# Fitting a helical minibinder to pyruvoyl-dependent arginine decarboxylase

This site on pyruvoyl-dependent arginine decarboxylase consists largely of loops, where nonpolar side chains lie among polar backbone groups. A binder must cover the greasy surface while leaving those groups with hydrogen-bonding partners.

Target sequence: MSWITPKKAIMLAAAAEGGTKLNAFDNALLKMGIGNVNLVKLSSVIPAHIEWLDELPKNIPIGMLLPTVYTHIESDEPGSTISAALGIGLSEGNEGGLIYEYSGYCKKEEAEEMVKKMVEEGFRVRGWKLKEIKIVSAEITVKDKPAAAVAAVVMFPY

Starting minibinder, 84 residues: SKKDAYQRVLYLMGYATAMQMQMENEFQRQMQENAGQGGEVLEEIRRRFEERMEQFQEEMKEKIERLMEELGVTEEEVRDWFLN

Co-folded model of the target and the binder:
């Protein structure tokens, strides 16, 4: 039975507003299509042989537990720009990889550059050959409502 | 209904997958926290992890296979419904 180790993953990002910071975060998750599941937060390691999806599985049960690497930031300070990014480094031969997170008061381009540098260092320190970097990010500037930016890699048993 | 059966199997699969990944994360954390200790400590941490992971995977495989048999569904049916 091959499903216990995650076989598929998707990169997602969104930004949203809400009546509270928590509502903004939840609304961003809803935009990503993962607002009705239970995210199990993981740190930075990608299993070997992951297939990267362009779309979410069509029938995700409400409340399903899904292993997820994610980062987020919220703000209610008018005029502030916030961003969240993930950098995903893939090794040769599809033997796995690393995910690094960054969120902060910045434009998404800065967050993207930070996670790229983190991936490059992570592979350098381990002596691994970096084949590819994938990046996903979201940005929002706060107006009259609390806002959130979220970036995630969600993994699935199939 | 078949839909209810697929959802029940997927809840258990989701639990199994998430717990496995959490166990892997905890293993990495323990290896990092003990990196300054001797190789015997690191090898014992690895051995315990591998033993626990193997036992967990076998237990969950058996539980999920039993559930699918009880509900009259196949892994292929669950996978196809989940993805499509």
């Amino acid at each position: 039975m091959s499903w216990i180790t995650p076989k598929k993953a998707i990169m997602l990002a969104a930004a949203a507003e809400g009546g509270t910071k928590l509502n903004a975060f939840d609304n961003a998750l809803l935009k990503m299509g993962i607002g009705n599941v239970n995210l199990v937060k993981l740190s930075s390691v990608i299993p070997a042989h992951i297939e990267w999806l362009d779309e979410l599985p069509k029938n995700i049960p409400i409340g399903m537990l899904l292993p997820t690497v994610y980062t987020h930031i919220e703000s209610d300070e008018p005029g502030s720009t916030i961003s969240a990014a993930l950098g995903i480094g893939l090794s040769e031969g599809n033997e796995g990889g690393l995910i690094y997170e960054y969120s902060g008061y910045c434009k998404k381009e800065e967050a993207e550059e930070m996670v790229k540098k983190m991936v490059e260092e992570g592979f350098r320190v381990r002596g691994w050959k970096l084949k590819e970097i994938k990046i996903v990010s979201a940005e929002i500037t706060v107006k009259d409502k609390p806002a959130a930016a979220v970036a995630a890699v969600v993994m699935f048993p199939y | 209904s078949k839909k209810d059966a697929y959802q029940r199997v997927l809840y258990l699969m989701g639990y199994a997958t998430a717990m496995q990944m959490q166990m892997e994360n905890e293993f990495q954390r323990q290896m990092q926290e003990n990196a300054g200790q001797g190789g015997e400590v690191l090898e014992e941490i690895r051995r315990r992890f591998e033993e626990r992971m193997e036992q967990f995977q076998e237990e969950m495989k058996e539980k999920i296979e039993r559930l699918m048999e009880e509900l009259g569904v196949t892994e292929e049916e669950v996978r196809d419904w989940f993805l499509n």

All structures and outcomes here are computed rather than measured. Each variant is compared with the parent sequence, the best design up to that point. Residues belong to the binder unless assigned to the target.

## 1. Glu75→Leu/Leu83→Phe

What follows from Glu75→Leu/Leu83→Phe, both in helix 3?

Prediction: Computed binding is about the same, and the parent sequence stays. Position 75 loses its charge and trades target Tyr158 for target Trp3. Phe83 still touches target Lys8 and Pro57 but lacks the backbone hydrogen bond to target Lys58. New helix 1 contacts may offset these losses.

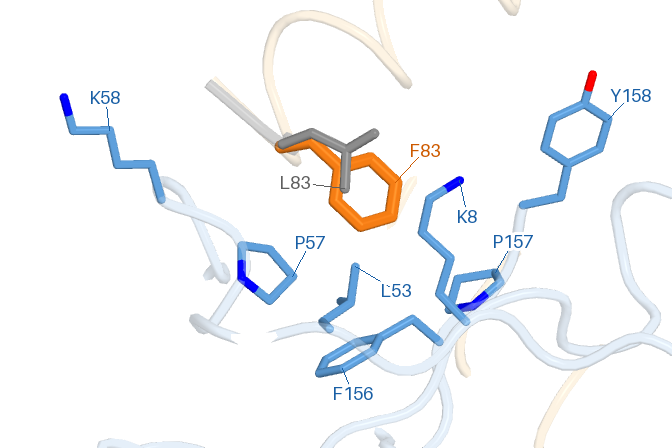
Leu83→Phe near target Lys8, Pro57 and Lys58, with the old side chain gray, the new one orange and target residues blue. Here and below, any dashes link polar atoms that lie close in one sampled model; the discussion ignores those that don't recur across predictions.

## 2. Glu75→Leu/Trp81→Ser

How does helix 3 take Glu75→Leu/Trp81→Ser?

Prediction: The variant ranks lower and is dropped. Leu75 touches target Trp3 as well as target Tyr158. Ser81 keeps the backbone hydrogen bond to target Asn59 but loses tryptophan's packing there, and Leu83 lets go of target Lys8 and Lys58. Removing the large ring may loosen this end of the binder.

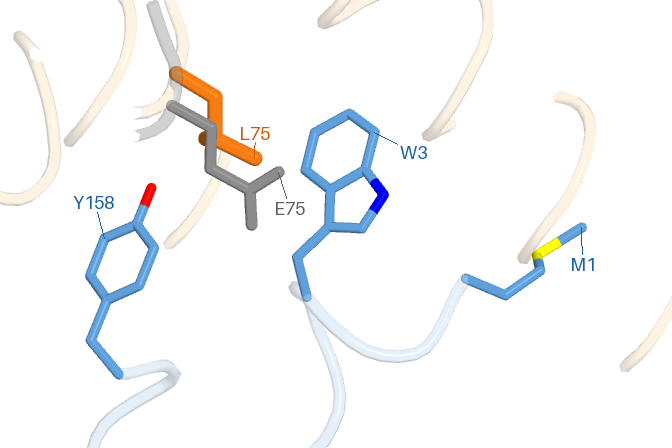
Glu75→Leu beside target Met1, Trp3 and Tyr158.

## 3. Thr17→Ile/Phe82→Ile

What does Thr17→Ile/Phe82→Ile do in helices 1 and 3?

Prediction: Computed binding goes down, so neither mutation is kept. Ile17 adds contacts with target Phe156 and Pro157, but Ile82 misses target Ile60, Phe156 and Tyr158, which phenylalanine reaches. A shorter, branched side chain probably cannot span that hydrophobic patch.

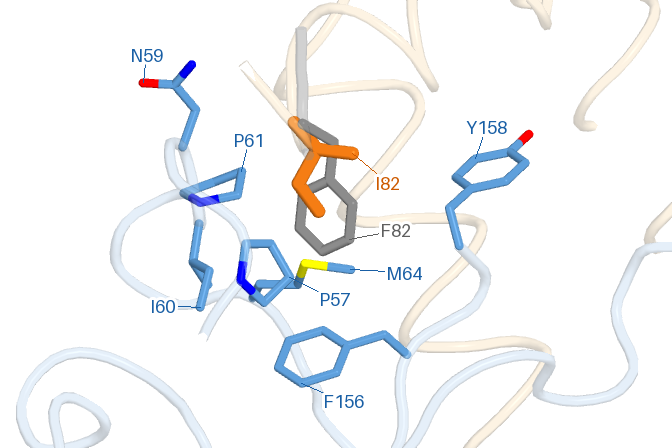
Phe82→Ile among target Pro57, Ile60, Met64, Phe156 and Tyr158.

## 4. Met13→Ile/Glu24→Phe

Where does Met13→Ile/Glu24→Phe, in helix 1, rank?

Prediction: It ranks higher and becomes the parent sequence. Ile13 retains target Trp3 and Tyr158 and adds target Pro157. Glu24 has no lasting partner, whereas Phe24 lies against target Val45 and Pro47. Both mutations extend nonpolar contact, so either could be responsible.

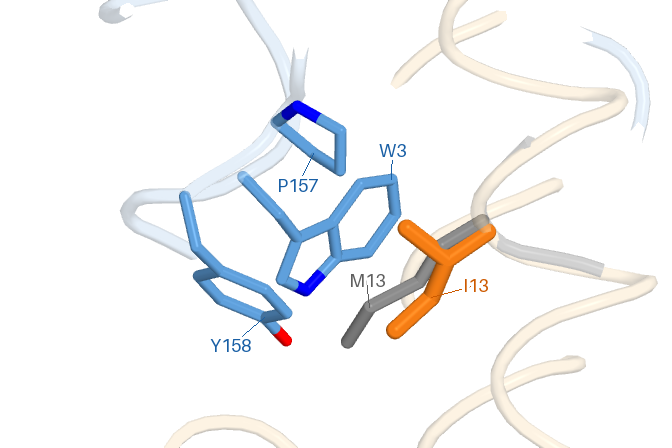
Met13→Ile beside target Trp3, Pro157 and Tyr158.

## 5. Tyr11→Leu/Gln22→Leu

How does Tyr11→Leu/Gln22→Leu, also in helix 1, fare?

Prediction: Predicted binding is stronger, and both mutations carry forward. Leu11 keeps tyrosine's packing with target Pro61 and Met64 while giving up a hydrogen bond to the backbone of target Ile62. Leu22 meets target Val40, as glutamine does. Leucine may better match these nonpolar partners, though no new contact explains the gain.

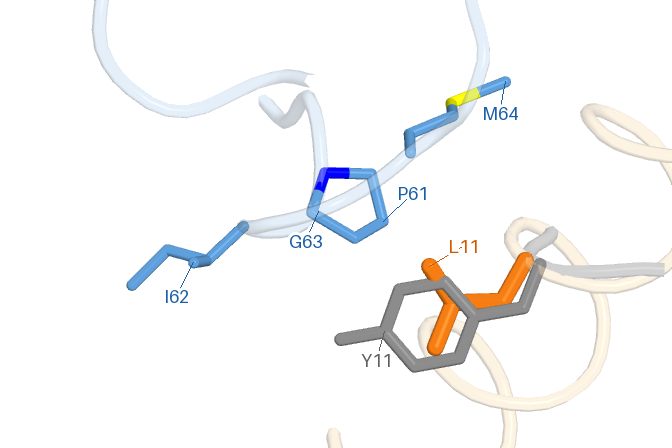
Tyr11→Leu near target Pro61, Ile62 and Met64.

## 6. Phe24→Met/Met53→Leu

What is the effect of Phe24→Met/Met53→Leu in helices 1 and 2?

Prediction: The ranking hardly moves, leaving the parent sequence in place. Phe24 only grazes target Val45 in the parent's model, and Met24 finds no consistent partner. Neither residue at position 53 steadily engages the target, so little contact is at stake.

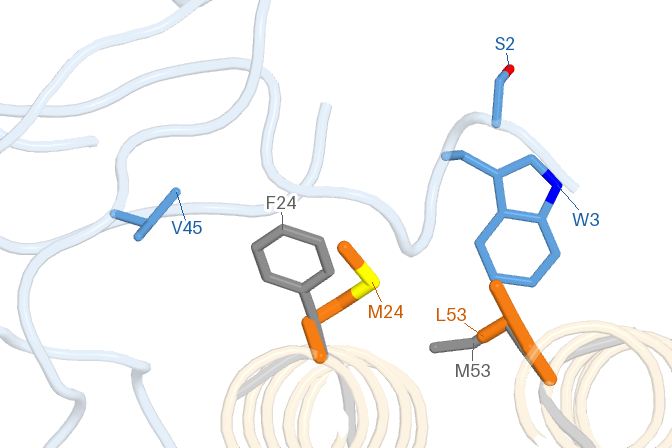
Phe24→Met/Met53→Leu with target Ser2, Trp3 and Val45.

## 7. Leu11→Phe/Phe82→Leu

What happens when helices 1 and 3 exchange side chains through Leu11→Phe/Phe82→Leu?

Prediction: The exchange is disfavored by the calculation and discarded. Phe11 touches target Pro61 and Met64, just as leucine does. Leu82 loses target Met64, Phe156 and Tyr158, and Leu83 loses its backbone bond to target Lys58. A ring at position 11 apparently cannot replace one at 82.

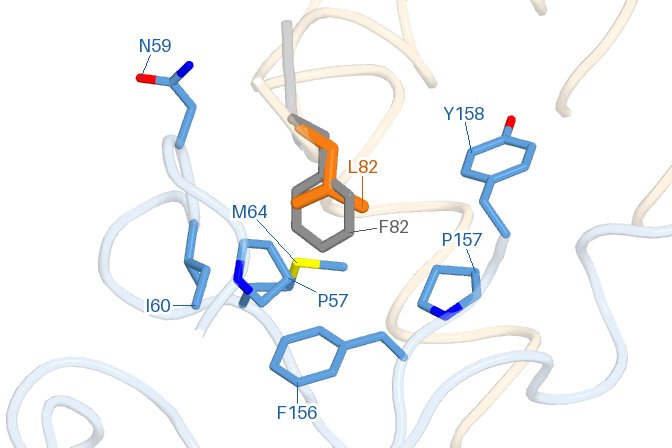
Phe82→Leu among target Pro57, Ile60, Met64, Phe156 and Tyr158.

## 8. Leu22→Gln/Leu83→Phe

How does Leu22→Gln/Leu83→Phe, in helices 1 and 3, compare?

Prediction: It comes out about level and is not adopted. Gln22 preserves the contact with target Val40. Phe83 adds target Lys8 and Tyr158 but again forfeits the backbone bond to target Lys58, possibly an even trade.

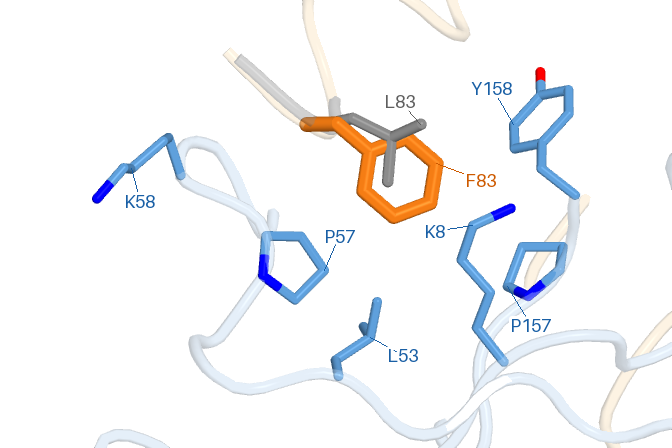
Leu83→Phe near target Lys8, Pro57, Lys58 and Tyr158.

## 9. Lys61→Asp

What comes of reversing a helix 2 charge with Lys61→Asp?

Prediction: Computed binding is essentially unchanged, and lysine stays. Lys61 has no steady partner here, while Asp61 touches and hydrogen-bonds to target Ser2. That bond may merely repay the cost of taking water away from a carboxylate.

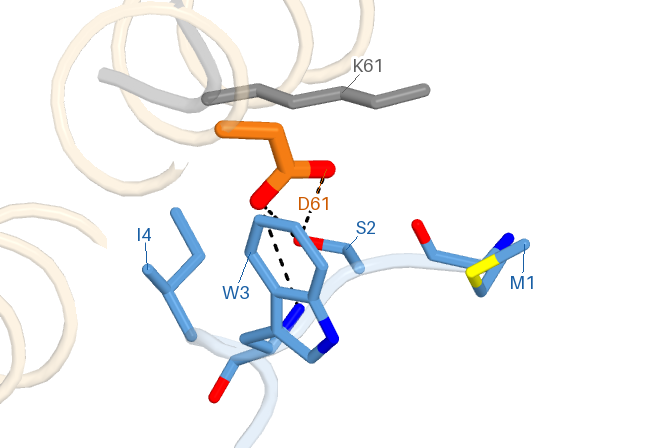
Lys61→Asp beside target Met1, Ser2, Trp3 and Ile4.

## 10. Ala18→Lys/Glu50→Phe

How do helices 1 and 2 respond to Ala18→Lys/Glu50→Phe?

Prediction: Predicted binding is far weaker, and the parent sequence stands. Ala18 rests against target Val40 and Pro67, while Lys18 swaps the proline for target Leu65. Tyr15 loses that leucine, and Thr17 and Met21 lose target Pro6. Position 50 has no steady target contact in either form, so the likelier cause is a long, charged lysine crowding a nonpolar spot.

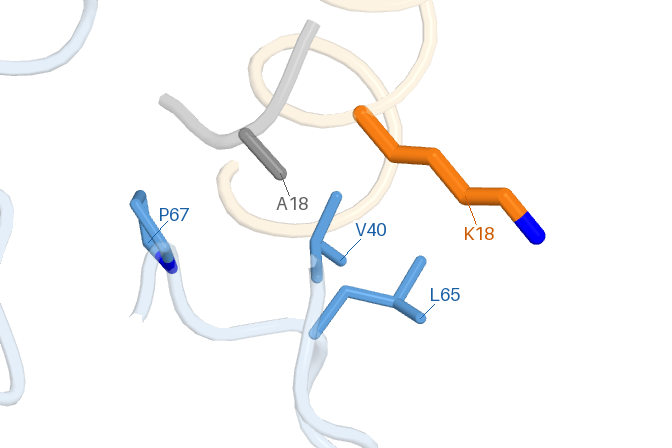
Ala18→Lys among target Val40, Leu65 and Pro67.

## 11. Gln20→Gly

What does removing a helix 1 side chain with Gln20→Gly do?

Prediction: Computed binding goes up, making this the parent sequence. Gly20 only brushes target Ile4, against which glutamine packs. However, Thr17 gains a backbone-to-backbone hydrogen bond with target Trp3, Ala16 meets that tryptophan, and Leu10 reaches target Tyr158. Glycine usually destabilizes helices, but here it may make room for the target's N-terminal segment.

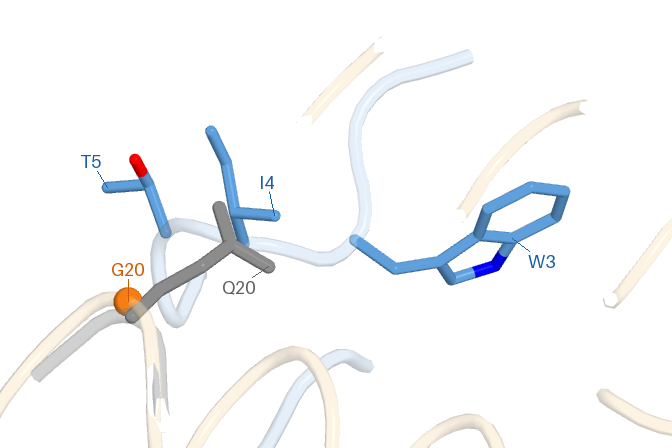
Gln20→Gly beside target Trp3, Ile4 and Thr5.

## 12. Leu22→Phe/Glu75→Phe

Where does Leu22→Phe/Glu75→Phe, in helices 1 and 3, land?

Prediction: It comes out behind in the prediction and is set aside. Phe22 leaves target Val40 and only skims target Leu42. In the parent, Glu75 hydrogen-bonds to target Trp3 and Tyr158. Phe75 touches both but bonds only to the tyrosine, through its backbone, and loses target Met1. Glutamate may better suit the polar edges of these rings.

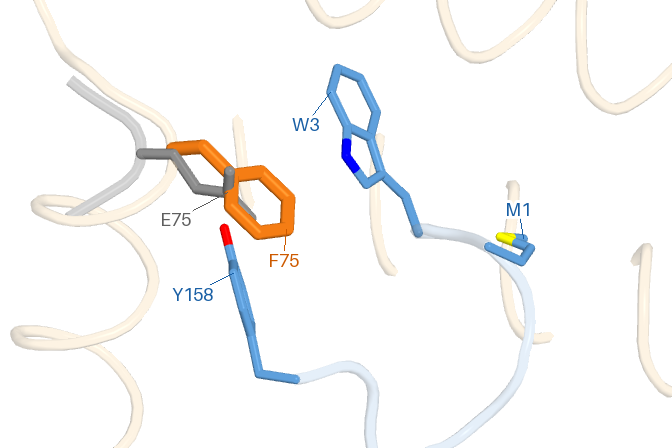
Glu75→Phe near target Met1, Trp3 and Tyr158.

## 13. Gln32→Glu/Lys61→Met

What results from Gln32→Glu/Lys61→Met in helices 1 and 2?

Prediction: The calculation shows no clear preference, so the parent sequence remains. Glu32 turns a marginal contact with target Arg126 into a salt bridge, perhaps worth little in competition with water. Met61 lies against target Trp3, as lysine now does.

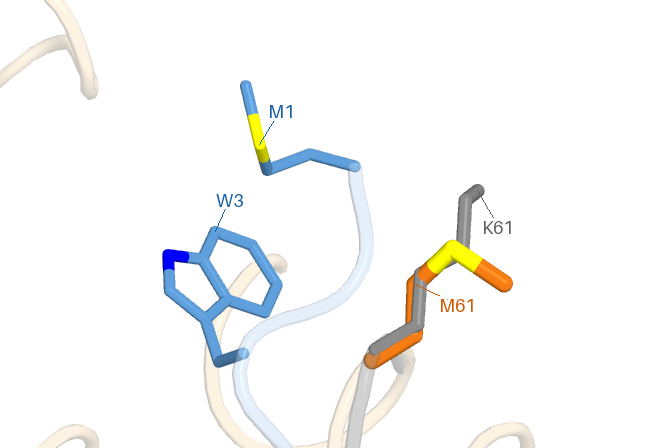
Lys61→Met beside target Met1 and Trp3.

## 14. Ala16→Ile/Met68→Phe

How does Ala16→Ile/Met68→Phe fare in helices 1 and 2?

Prediction: Computed binding goes down sharply, and the variant is dropped. Both positions still touch target Trp3, and Ile16 adds target Met1 and Ile4. Yet Thr17 loses its backbone bond to that tryptophan, Lys61 loses contact with it, and Leu83 loses its bond to target Lys58. Extra bulk plausibly displaces the target's N-terminus.

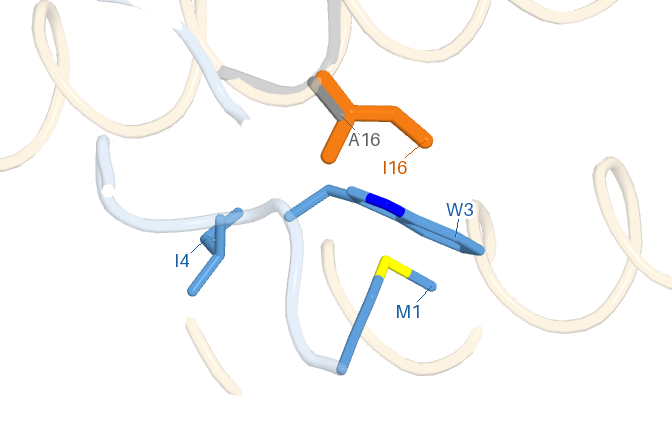
Ala16→Ile near target Met1, Trp3 and Ile4.

## 15. Gln57→Trp/Trp81→Thr

What follows from Gln57→Trp/Trp81→Thr in helices 2 and 3?

Prediction: This pair ranks lower and is not kept. Trp57 adds packing with target Ser2 and Trp3 but sacrifices glutamine's hydrogen bond to the serine. Thr17 also loses its backbone bond to target Trp3. Thr81, like Ser81 earlier, bonds to target Asn59 without packing against it. Either mutation could contribute.

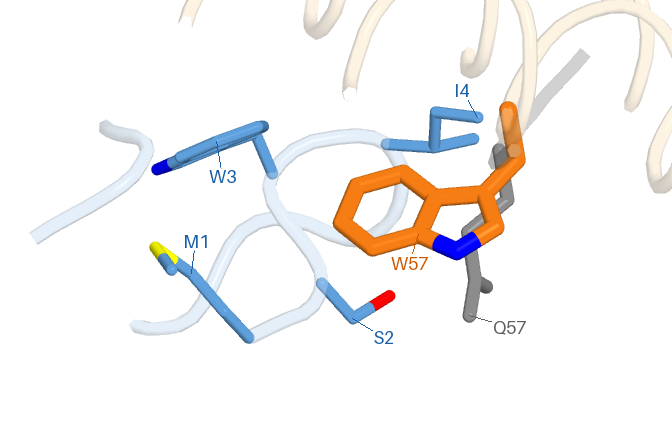
Gln57→Trp beside target Ser2, Trp3 and Ile4.

## 16. Ile64→Leu/Phe82→Leu

How does Ile64→Leu/Phe82→Leu, in helices 2 and 3, compare?

Prediction: Predicted binding is weaker, so the parent sequence stays. Leu64 still meets target Trp3, although Met68's contact and Thr17's backbone bond with that residue disappear. Leu82 loses target Pro61, Met64, Phe156 and Tyr158, again suggesting that this patch needs the ring.

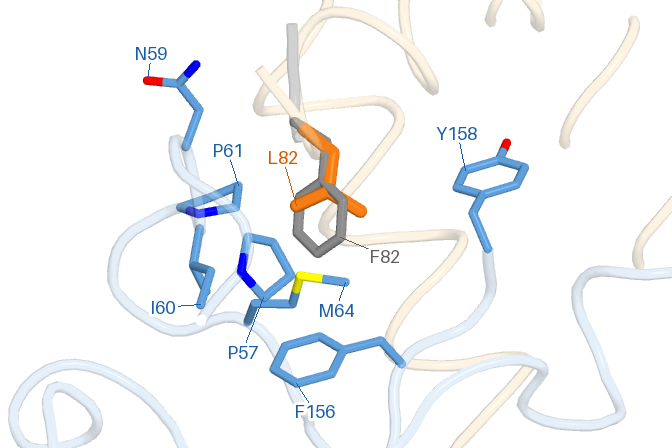
Phe82→Leu among target Pro57, Ile60, Pro61, Met64, Phe156 and Tyr158.

## What the predictions favor

The best design carries Tyr11→Leu/Met13→Ile/Gln20→Gly/Gln22→Leu/Glu24→Phe. It ranks far above the start, and its interface is predicted with confidence.

Final sequence: SKKDAYQRVLLLIGYATAMGMLMFNEFQRQMQENAGQGGEVLEEIRRRFEERMEQFQEEMKEKIERLMEELGVTEEEVRDWFLN

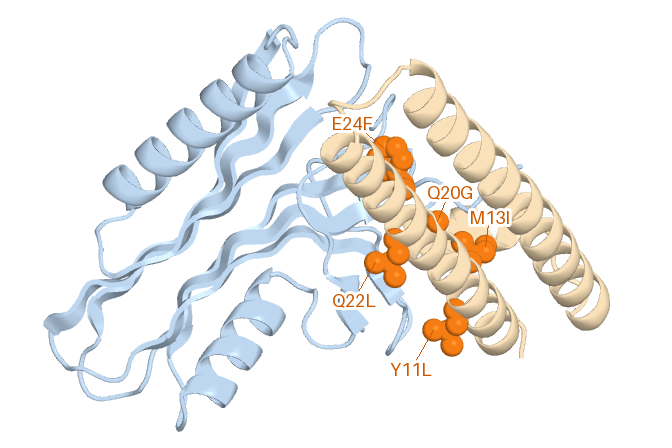
The final complex, with the target pale blue, the binder pale orange and side chains that differ from the start as orange spheres.

The predictions favor a largely nonpolar face on helix 1: Leu11 against target Pro61 and Met64, Ile13 against target Trp3, Pro157 and Tyr158, Leu22 against target Val40, and Phe24 against target Val45 and Pro47. These mutations arrive in pairs, so individual credit is uncertain, and positions 22 and 24 appear to tolerate some alternatives. Met21 adds packing and Asn25 hydrogen-bonds to target Ser43, though neither is varied.

Small residues appear to suit positions 16, 18 and 20, with only Gly20 tested alone. Around the target's N-terminus, the favored design keeps hydrogen bonds from Gln57, Glu75 and the Thr17 backbone. In helix 3 it keeps aromatic rings, Trp81 against target Asn59 and Phe82 across the hydrophobic patch. Every variant replacing either ranks lower, always alongside a second mutation.

The calculations argue against lysine at position 18, smaller side chains at 81 and 82, and added bulk around target Trp3, especially where new packing comes at the price of backbone hydrogen bonds.